The starting design was a 66-residue minibinder that laid two helices against its target, a bacterial ParE-like toxin domain-containing protein.

Target: MKIRRSASFFKDYKNLPAQIQIRADKQLLSLVENPKHPSLRIKKLRGTDIFEIRVTQGYRLTFKIEKEFLILRRIGTHDLLKQEGRR

Starting design: QNPDKLVELEQSLKDVRKLMKLNKKMMKEMAKNGQGSPLFKRLFYELKVGIHKLFGGTGDPNRKPQ

This is the structural model for those sequences.
Amino acid sequence: MKIRRSASFFKDYKNLPAQIQIRADKQLLSLVENPKHPSLRIKKLRGTDIFEIRVTQGYRLTFKIEKEFLILRRIGTHDLLKQEGRR
Amino acid sequence: QNPDKLVELEQSLKDVRKLMKLNKKMMKEMAKNGQGSPLFKRLFYELKVGIHKLFGGTGDPNRKPQ
């Protein structure tokens, strides 16, 4: 499985505090090594094909799976991503 | 026209594990000496370069640590 990053994800990521970026990098590396790693707290957003993982208590990361690719969508505060995921 | 063109990334577990060690070292350095530490800044740059190569991206790795 290959990971791709969307342009929106890059923008979100660059605006994060450095300590959140480091933790996001850790979670992304863990996701690639073992997507069942319990620290990810991976869940599927109800009614969508979008998955969410925990970065910190207040920060989340979303992705979707298309064929052989895992596509990183957004990263940000829990409240911000709720708005994006509602459609 | 693909303004959200995704960067395809070929992953190697060897490269992933190397970056995981680097990330762990950065977290320890940040906890001990903070983000202002010269070592932290160097590791931070190395991590960003490595993540960019592994996952690809639209970011610019031209920025060098001071």

The binder's first helix ran across target Ile22, Lys26, Leu29, Val32 and Glu33. Its second helix shared part of that surface and reached target Arg5, Tyr13 and Asp25, while its strand formed a salt bridge with target Lys2. All structures and binding changes here were computed, not measured. Each mutant was made from the best design so far, the working design, and compared with it.

## Mutant 1: I51K

Binder Ile51, in the second helix, rested against target Asp25 and Leu29. With I51K, the predicted interaction was severely undermined. The mutant could not be placed reliably; lysine probably suited the nonpolar Leu29 contact poorly, despite the acid nearby.

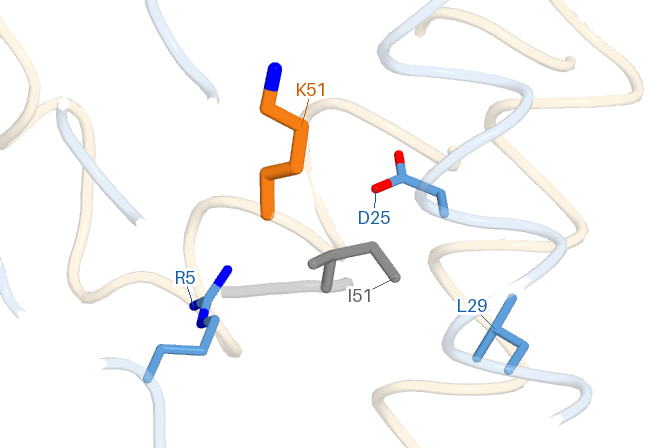
I51K laid onto the earlier pose, with the old side chain gray, the new one orange, and target Arg5, Asp25 and Leu29 blue. Each close-up shows one of several predicted models, with close polar atoms joined by dashes; a bond that most other predictions lack is treated as absent in the text.

## Mutant 2: Q11V and N23T

Binder Gln11, in the strand, had no lasting contact, while first-helix Asn23 touched target Lys26 and hydrogen-bonded to the backbone of target Ile22. The mutant was predicted to associate far less readily. No dependable pose emerged. Losing the amide's hydrogen bond may have mattered, but the swaps were not separated.

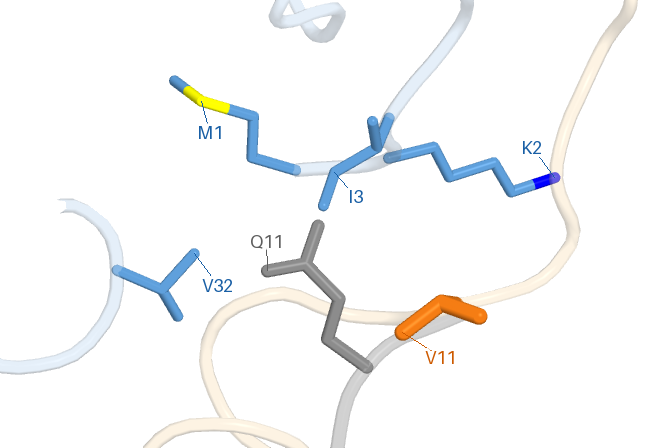
Q11V with target Met1, Lys2, Ile3 and Val32.

## Mutant 3: L19V

Binder Leu19, in the first helix, leaned on target Leu29. When L19V went in, modelled affinity fell sharply. The placement became uncertain, suggesting that this particular design could not spare leucine's reach.

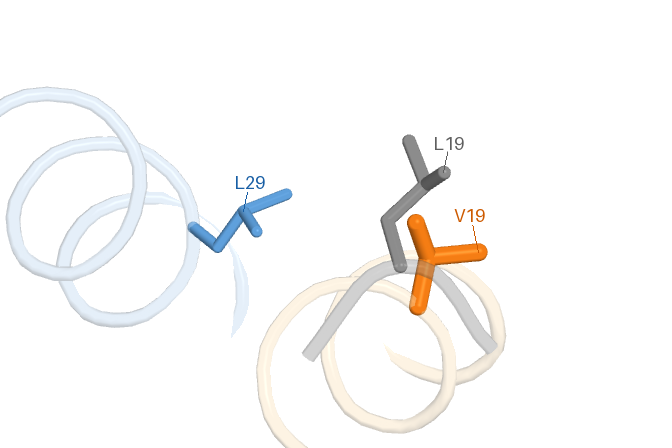
L19V laid onto the earlier pose, with target Leu29.

## Mutant 4: Q11V and N23V

Binder Gln11, which lacked a steady partner, again became valine, as did Asn23, which met target Ile22 and Lys26. Computed binding was much weaker than the working design's, with no trustworthy pose. Valine, like threonine, lacks asparagine's amide, though the paired swap again clouded the cause.

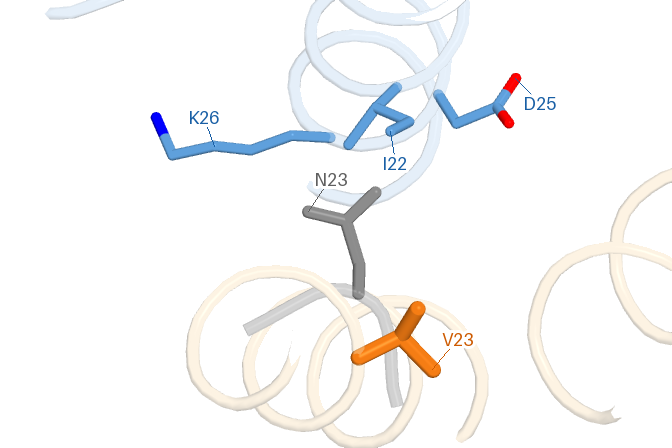
N23V laid onto the earlier pose, with target Ile22, Asp25 and Lys26.

## Mutant 5: L9F and K48V

Binder Leu9, in the strand, had no regular partner; second-helix Lys48 hydrogen-bonded to target Tyr13 and formed a salt bridge with target Asp25. The swaps were predicted to impair binding greatly. The complex was left unresolved, plausibly because valine could supply neither polar interaction, although L9F could not be excluded.

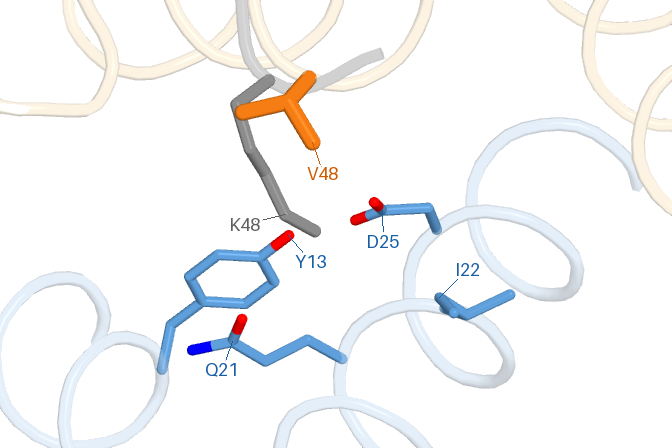
K48V with target Tyr13, Gln21, Ile22 and Asp25.

## Mutant 6: L54F

Binder Leu54, in the second helix, only grazed target Leu29. Due to L54F, the modelled interaction was badly undermined, and no convincing pose remained. So faint a contact did not explain the loss.

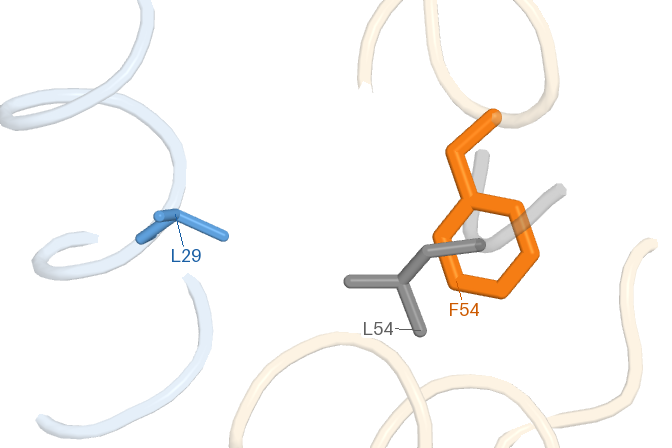
L54F with target Leu29.

## Mutant 7: L6I and G56L

Binder Leu6, in the strand, made no consistent contact, and second-helix Gly56 hydrogen-bonded through its backbone to target Arg5. The mutant was predicted to associate far more readily and became the working design.

Binder Ile6 now touched target Arg4 and Ser6. Binder Leu56 kept the backbone bond and nestled against target Phe9, Phe10 and Tyr13. Covering these aromatic rings, where glycine had offered no side chain, was a plausible benefit, though neither swap was tested alone. Elsewhere, binder Lys48 and His52 gained hydrogen bonds to target Gln21 and Lys14 respectively, while binder Asn23 lost its own.

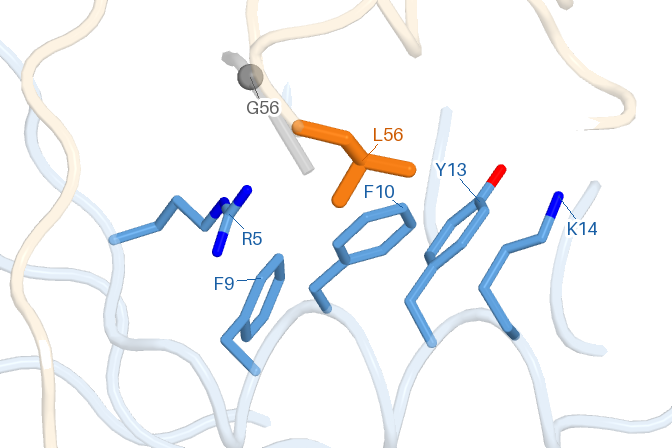
G56L with target Arg5, Phe9, Phe10 and Tyr13, the old binder laid onto the new pose.

## Mutant 8: I51H

Binder Ile51 still lay against target Asp25 and Leu29. When histidine replaced it, predicted affinity dropped steeply. The ring touched target Tyr13 and hydrogen-bonded to Asp25, but left Leu29. As with lysine, a polar group apparently could not substitute for hydrophobic packing.

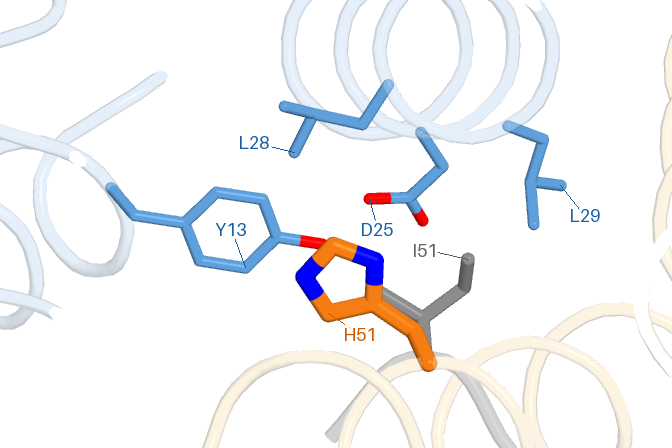
I51H with target Tyr13, Asp25, Leu28 and Leu29.

## Mutant 9: F55Q

Binder Phe55, in the second helix, sat among target Leu28, Leu29, Val32 and Leu72. The mutant's computed binding was far weaker than the working design's. Glutamine merely brushed target Ile3, the pose shifted, and binder Ile6 and Glu8 lost hold of target Arg4. The ring had probably anchored the binder in a greasy patch ill suited to an amide.

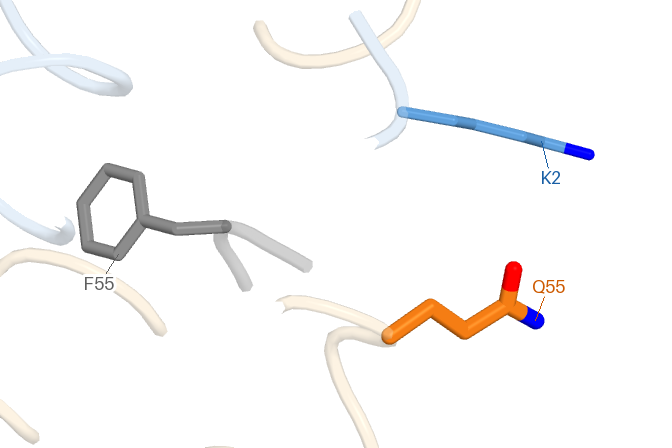
F55Q with target Lys2, the old binder laid onto the new pose.

## Mutant 10: I6G and M20L

Binder Ile6 touched target Arg4 and Ser6, and first-helix Met20 touched target Leu29 and Glu33. The swaps made essentially no difference to predicted binding and were not kept. Leucine preserved methionine's contacts, whereas glycine had no steady partner and binder Glu8 lost its salt bridge to target Arg4. This hinted that the earlier gain owed more to Leu56 than to Ile6.

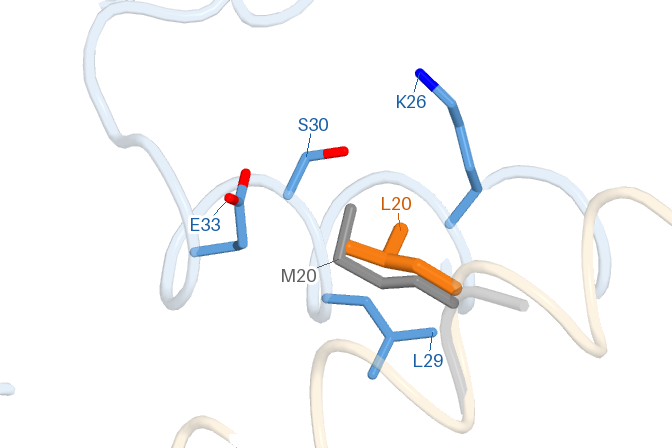
M20L with target Lys26, Leu29, Ser30 and Glu33.

## Mutant 11: L9F and L19V

Binder Leu9 now lay along target Ile3, Arg4 and Arg5, pairing backbones with Ile3, and binder Leu19 met target Leu29. With both swaps, the modelled interaction was largely undisturbed, and neither was kept. Phenylalanine retained the packing without the backbone bond, and valine still reached Leu29. L19V had been costly earlier, so the remodelled interface perhaps depended less on that position.

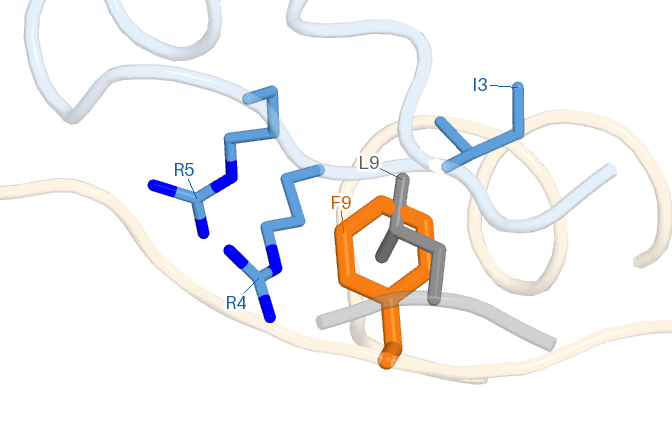
L9F with target Ile3, Arg4 and Arg5.

## Mutant 12: K48H

Binder Lys48 hydrogen-bonded to target Tyr13 and Gln21 and paired with the charge of target Asp25. The mutant was predicted to associate much less readily. Histidine held only Gln21. Shorter and mostly uncharged, it was presumably unable to sustain lysine's network.

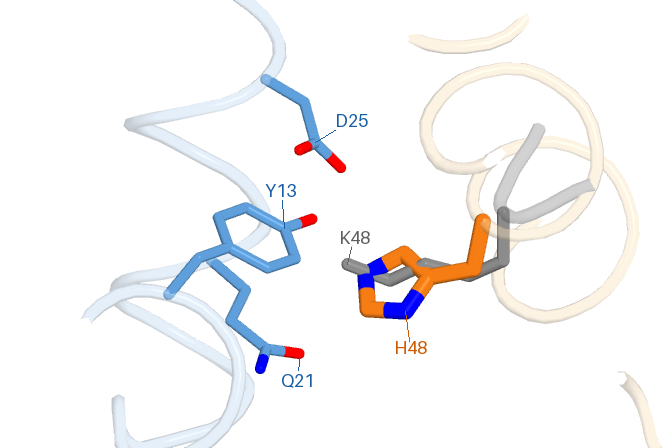
K48H with target Tyr13, Gln21 and Asp25.

## Mutant 13: L13A

Binder Leu13, in the first helix, skimmed target Val32 and Glu33. When alanine went in, computed affinity roughly held, and the working design stayed unchanged. Alanine made no lasting contact and binder Arg17 lost its salt bridge to target Glu33, while binder Thr58 picked up target Phe10. The lost contacts seemed minor or compensated.

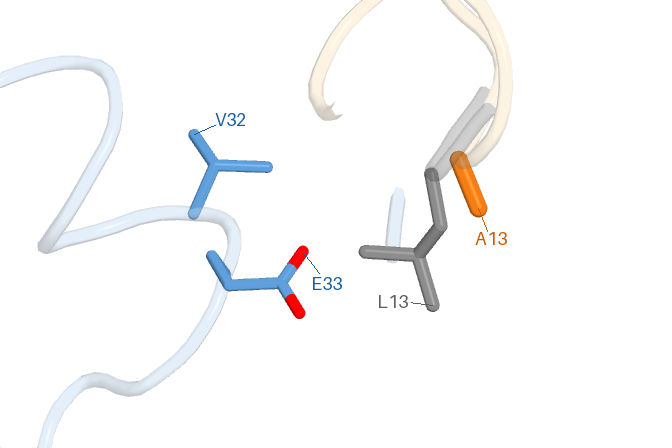
L13A with target Val32 and Glu33.

## Mutant 14: L47S

Binder Leu47, in the second helix, scarcely reached target Asp25. Predicted binding with serine was about on par with the working design's, and leucine stayed. Serine's contact was equally faint, suggesting that the position contributed little.

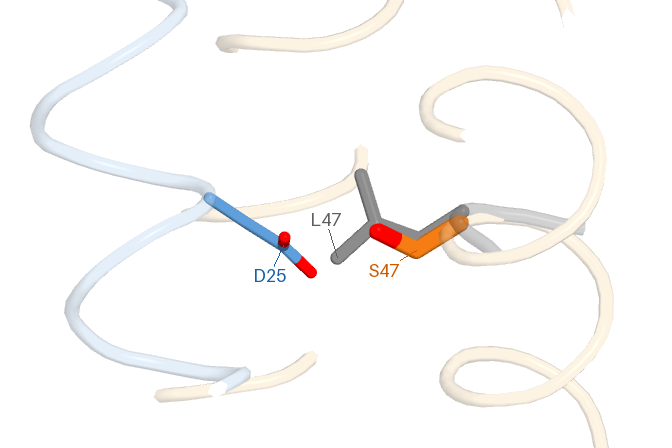
L47S with target Asp25.

## Mutant 15: Q11V

Binder Gln11 by now rested on target Ile3. Q11V alone was predicted to improve binding and was carried forward. Valine kept that contact and added a backbone-to-backbone hydrogen bond with target Met1, while binder Leu13 settled onto target Val32. Beta-branched residues favor extended backbones, so valine probably steadied the strand pairing. That cast suspicion on the binder's Asn23 swaps in mutants 2 and 4, albeit in a different background.

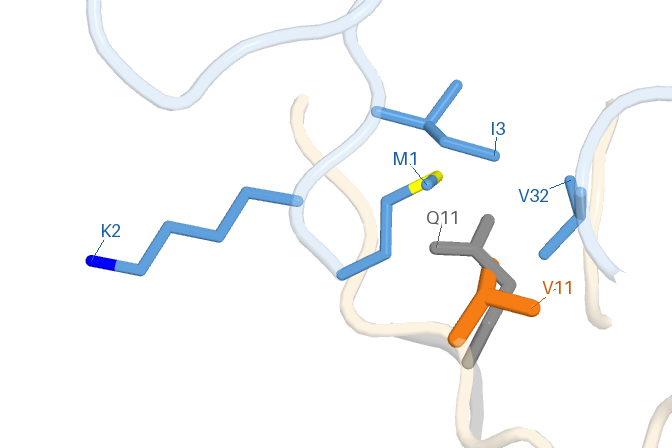
Q11V with target Met1, Lys2, Ile3 and Val32.

## Mutant 16: L56Y

Binder Leu56 covered target Phe9, Phe10 and Tyr13, its backbone bonded to target Arg5. Due to L56Y, the predicted interaction was undermined. Tyrosine kept all these contacts and added packing against Arg5, although binder Leu13 left target Val32. The contacts gave no clear explanation; the larger, more polar ring may have fitted less well.

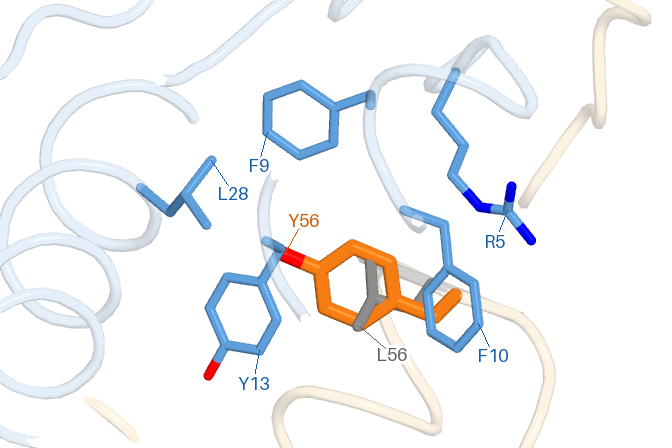
L56Y with target Arg5, Phe9, Phe10 and Tyr13.

## Mutant 17: E10Q and V16W

Binder Glu10, in the strand, hydrogen-bonded to the backbone of target Met1; first-helix Val16 met target Leu29, Val32 and Glu33. The mutant was predicted to associate far less readily. Glutamine only grazed target Lys2, and tryptophan traded packing against Leu29 for a bond to its backbone. Binder Val11 also lost its Met1 bond, and binder Arg17 its salt bridge. A loosened strand, tryptophan's bulk or both could have been responsible.

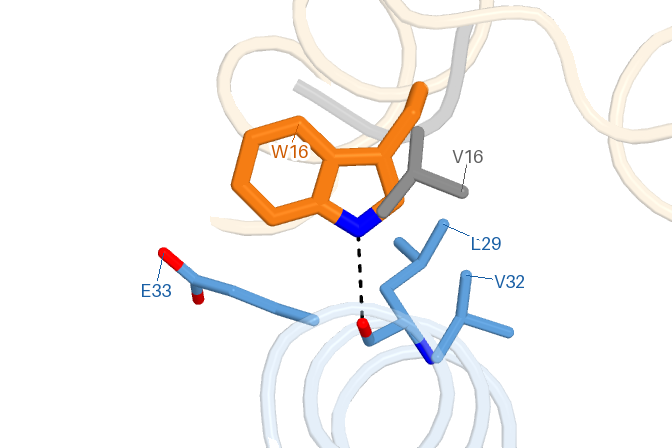
V16W with target Leu29, Val32 and Glu33.

## Mutant 18: R63A

Binder Arg63, in the C-terminal loop, lightly brushed target Phe10 and Lys14. When alanine replaced it, modelled affinity rose, and the swap was kept. The contacts were unchanged and did not explain the gain, though removing a positive charge near target Lys14 may have eased repulsion.

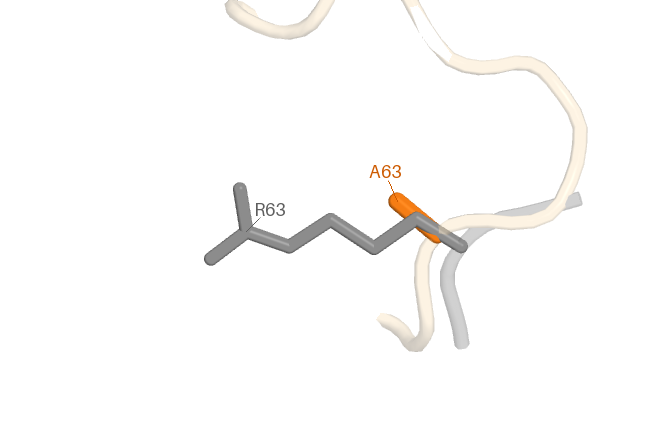
R63A, with no target residue close enough to be drawn.

## What the predictions favored

The best design combined L6I, Q11V, G56L and R63A, and was predicted to bind far better than the start.

Final design: QNPDKIVELEVSLKDVRKLMKLNKKMMKEMAKNGQGSPLFKRLFYELKVGIHKLFLGTGDPNAKPQ

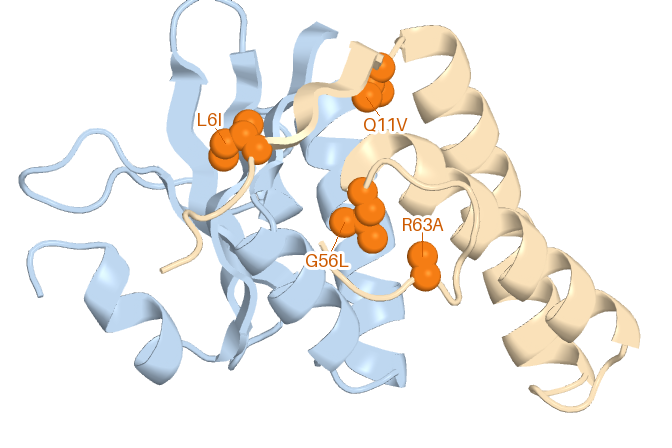
The final complex, with the target pale blue, the binder pale orange and side chains that differ from the start as orange spheres.

The predictions favored a hydrophobic face on the binder's second helix: aliphatic Ile51 against target Leu29, aromatic Phe55 among target Leu28, Leu29 and Val32, and Leu56 over target Phe9, Phe10 and Tyr13. Beside it, they favored a long, positive side chain at binder position 48, reaching target Tyr13, Gln21 and Asp25. They also favored a binder strand paired with the target's N-terminal strand, with valine at binder position 11, and alanine over arginine at loop position 63. Binder positions 6, 9, 13, 19, 20 and 47 tolerated the swaps tried once Leu56 was present.

The changes to avoid in the binder were polar residues at 51 or 55, loss of lysine at 48, and larger rings at 54, 56 and possibly 16. At binder position 51 especially, a new hydrogen bond did not appear to repay the loss of nonpolar packing.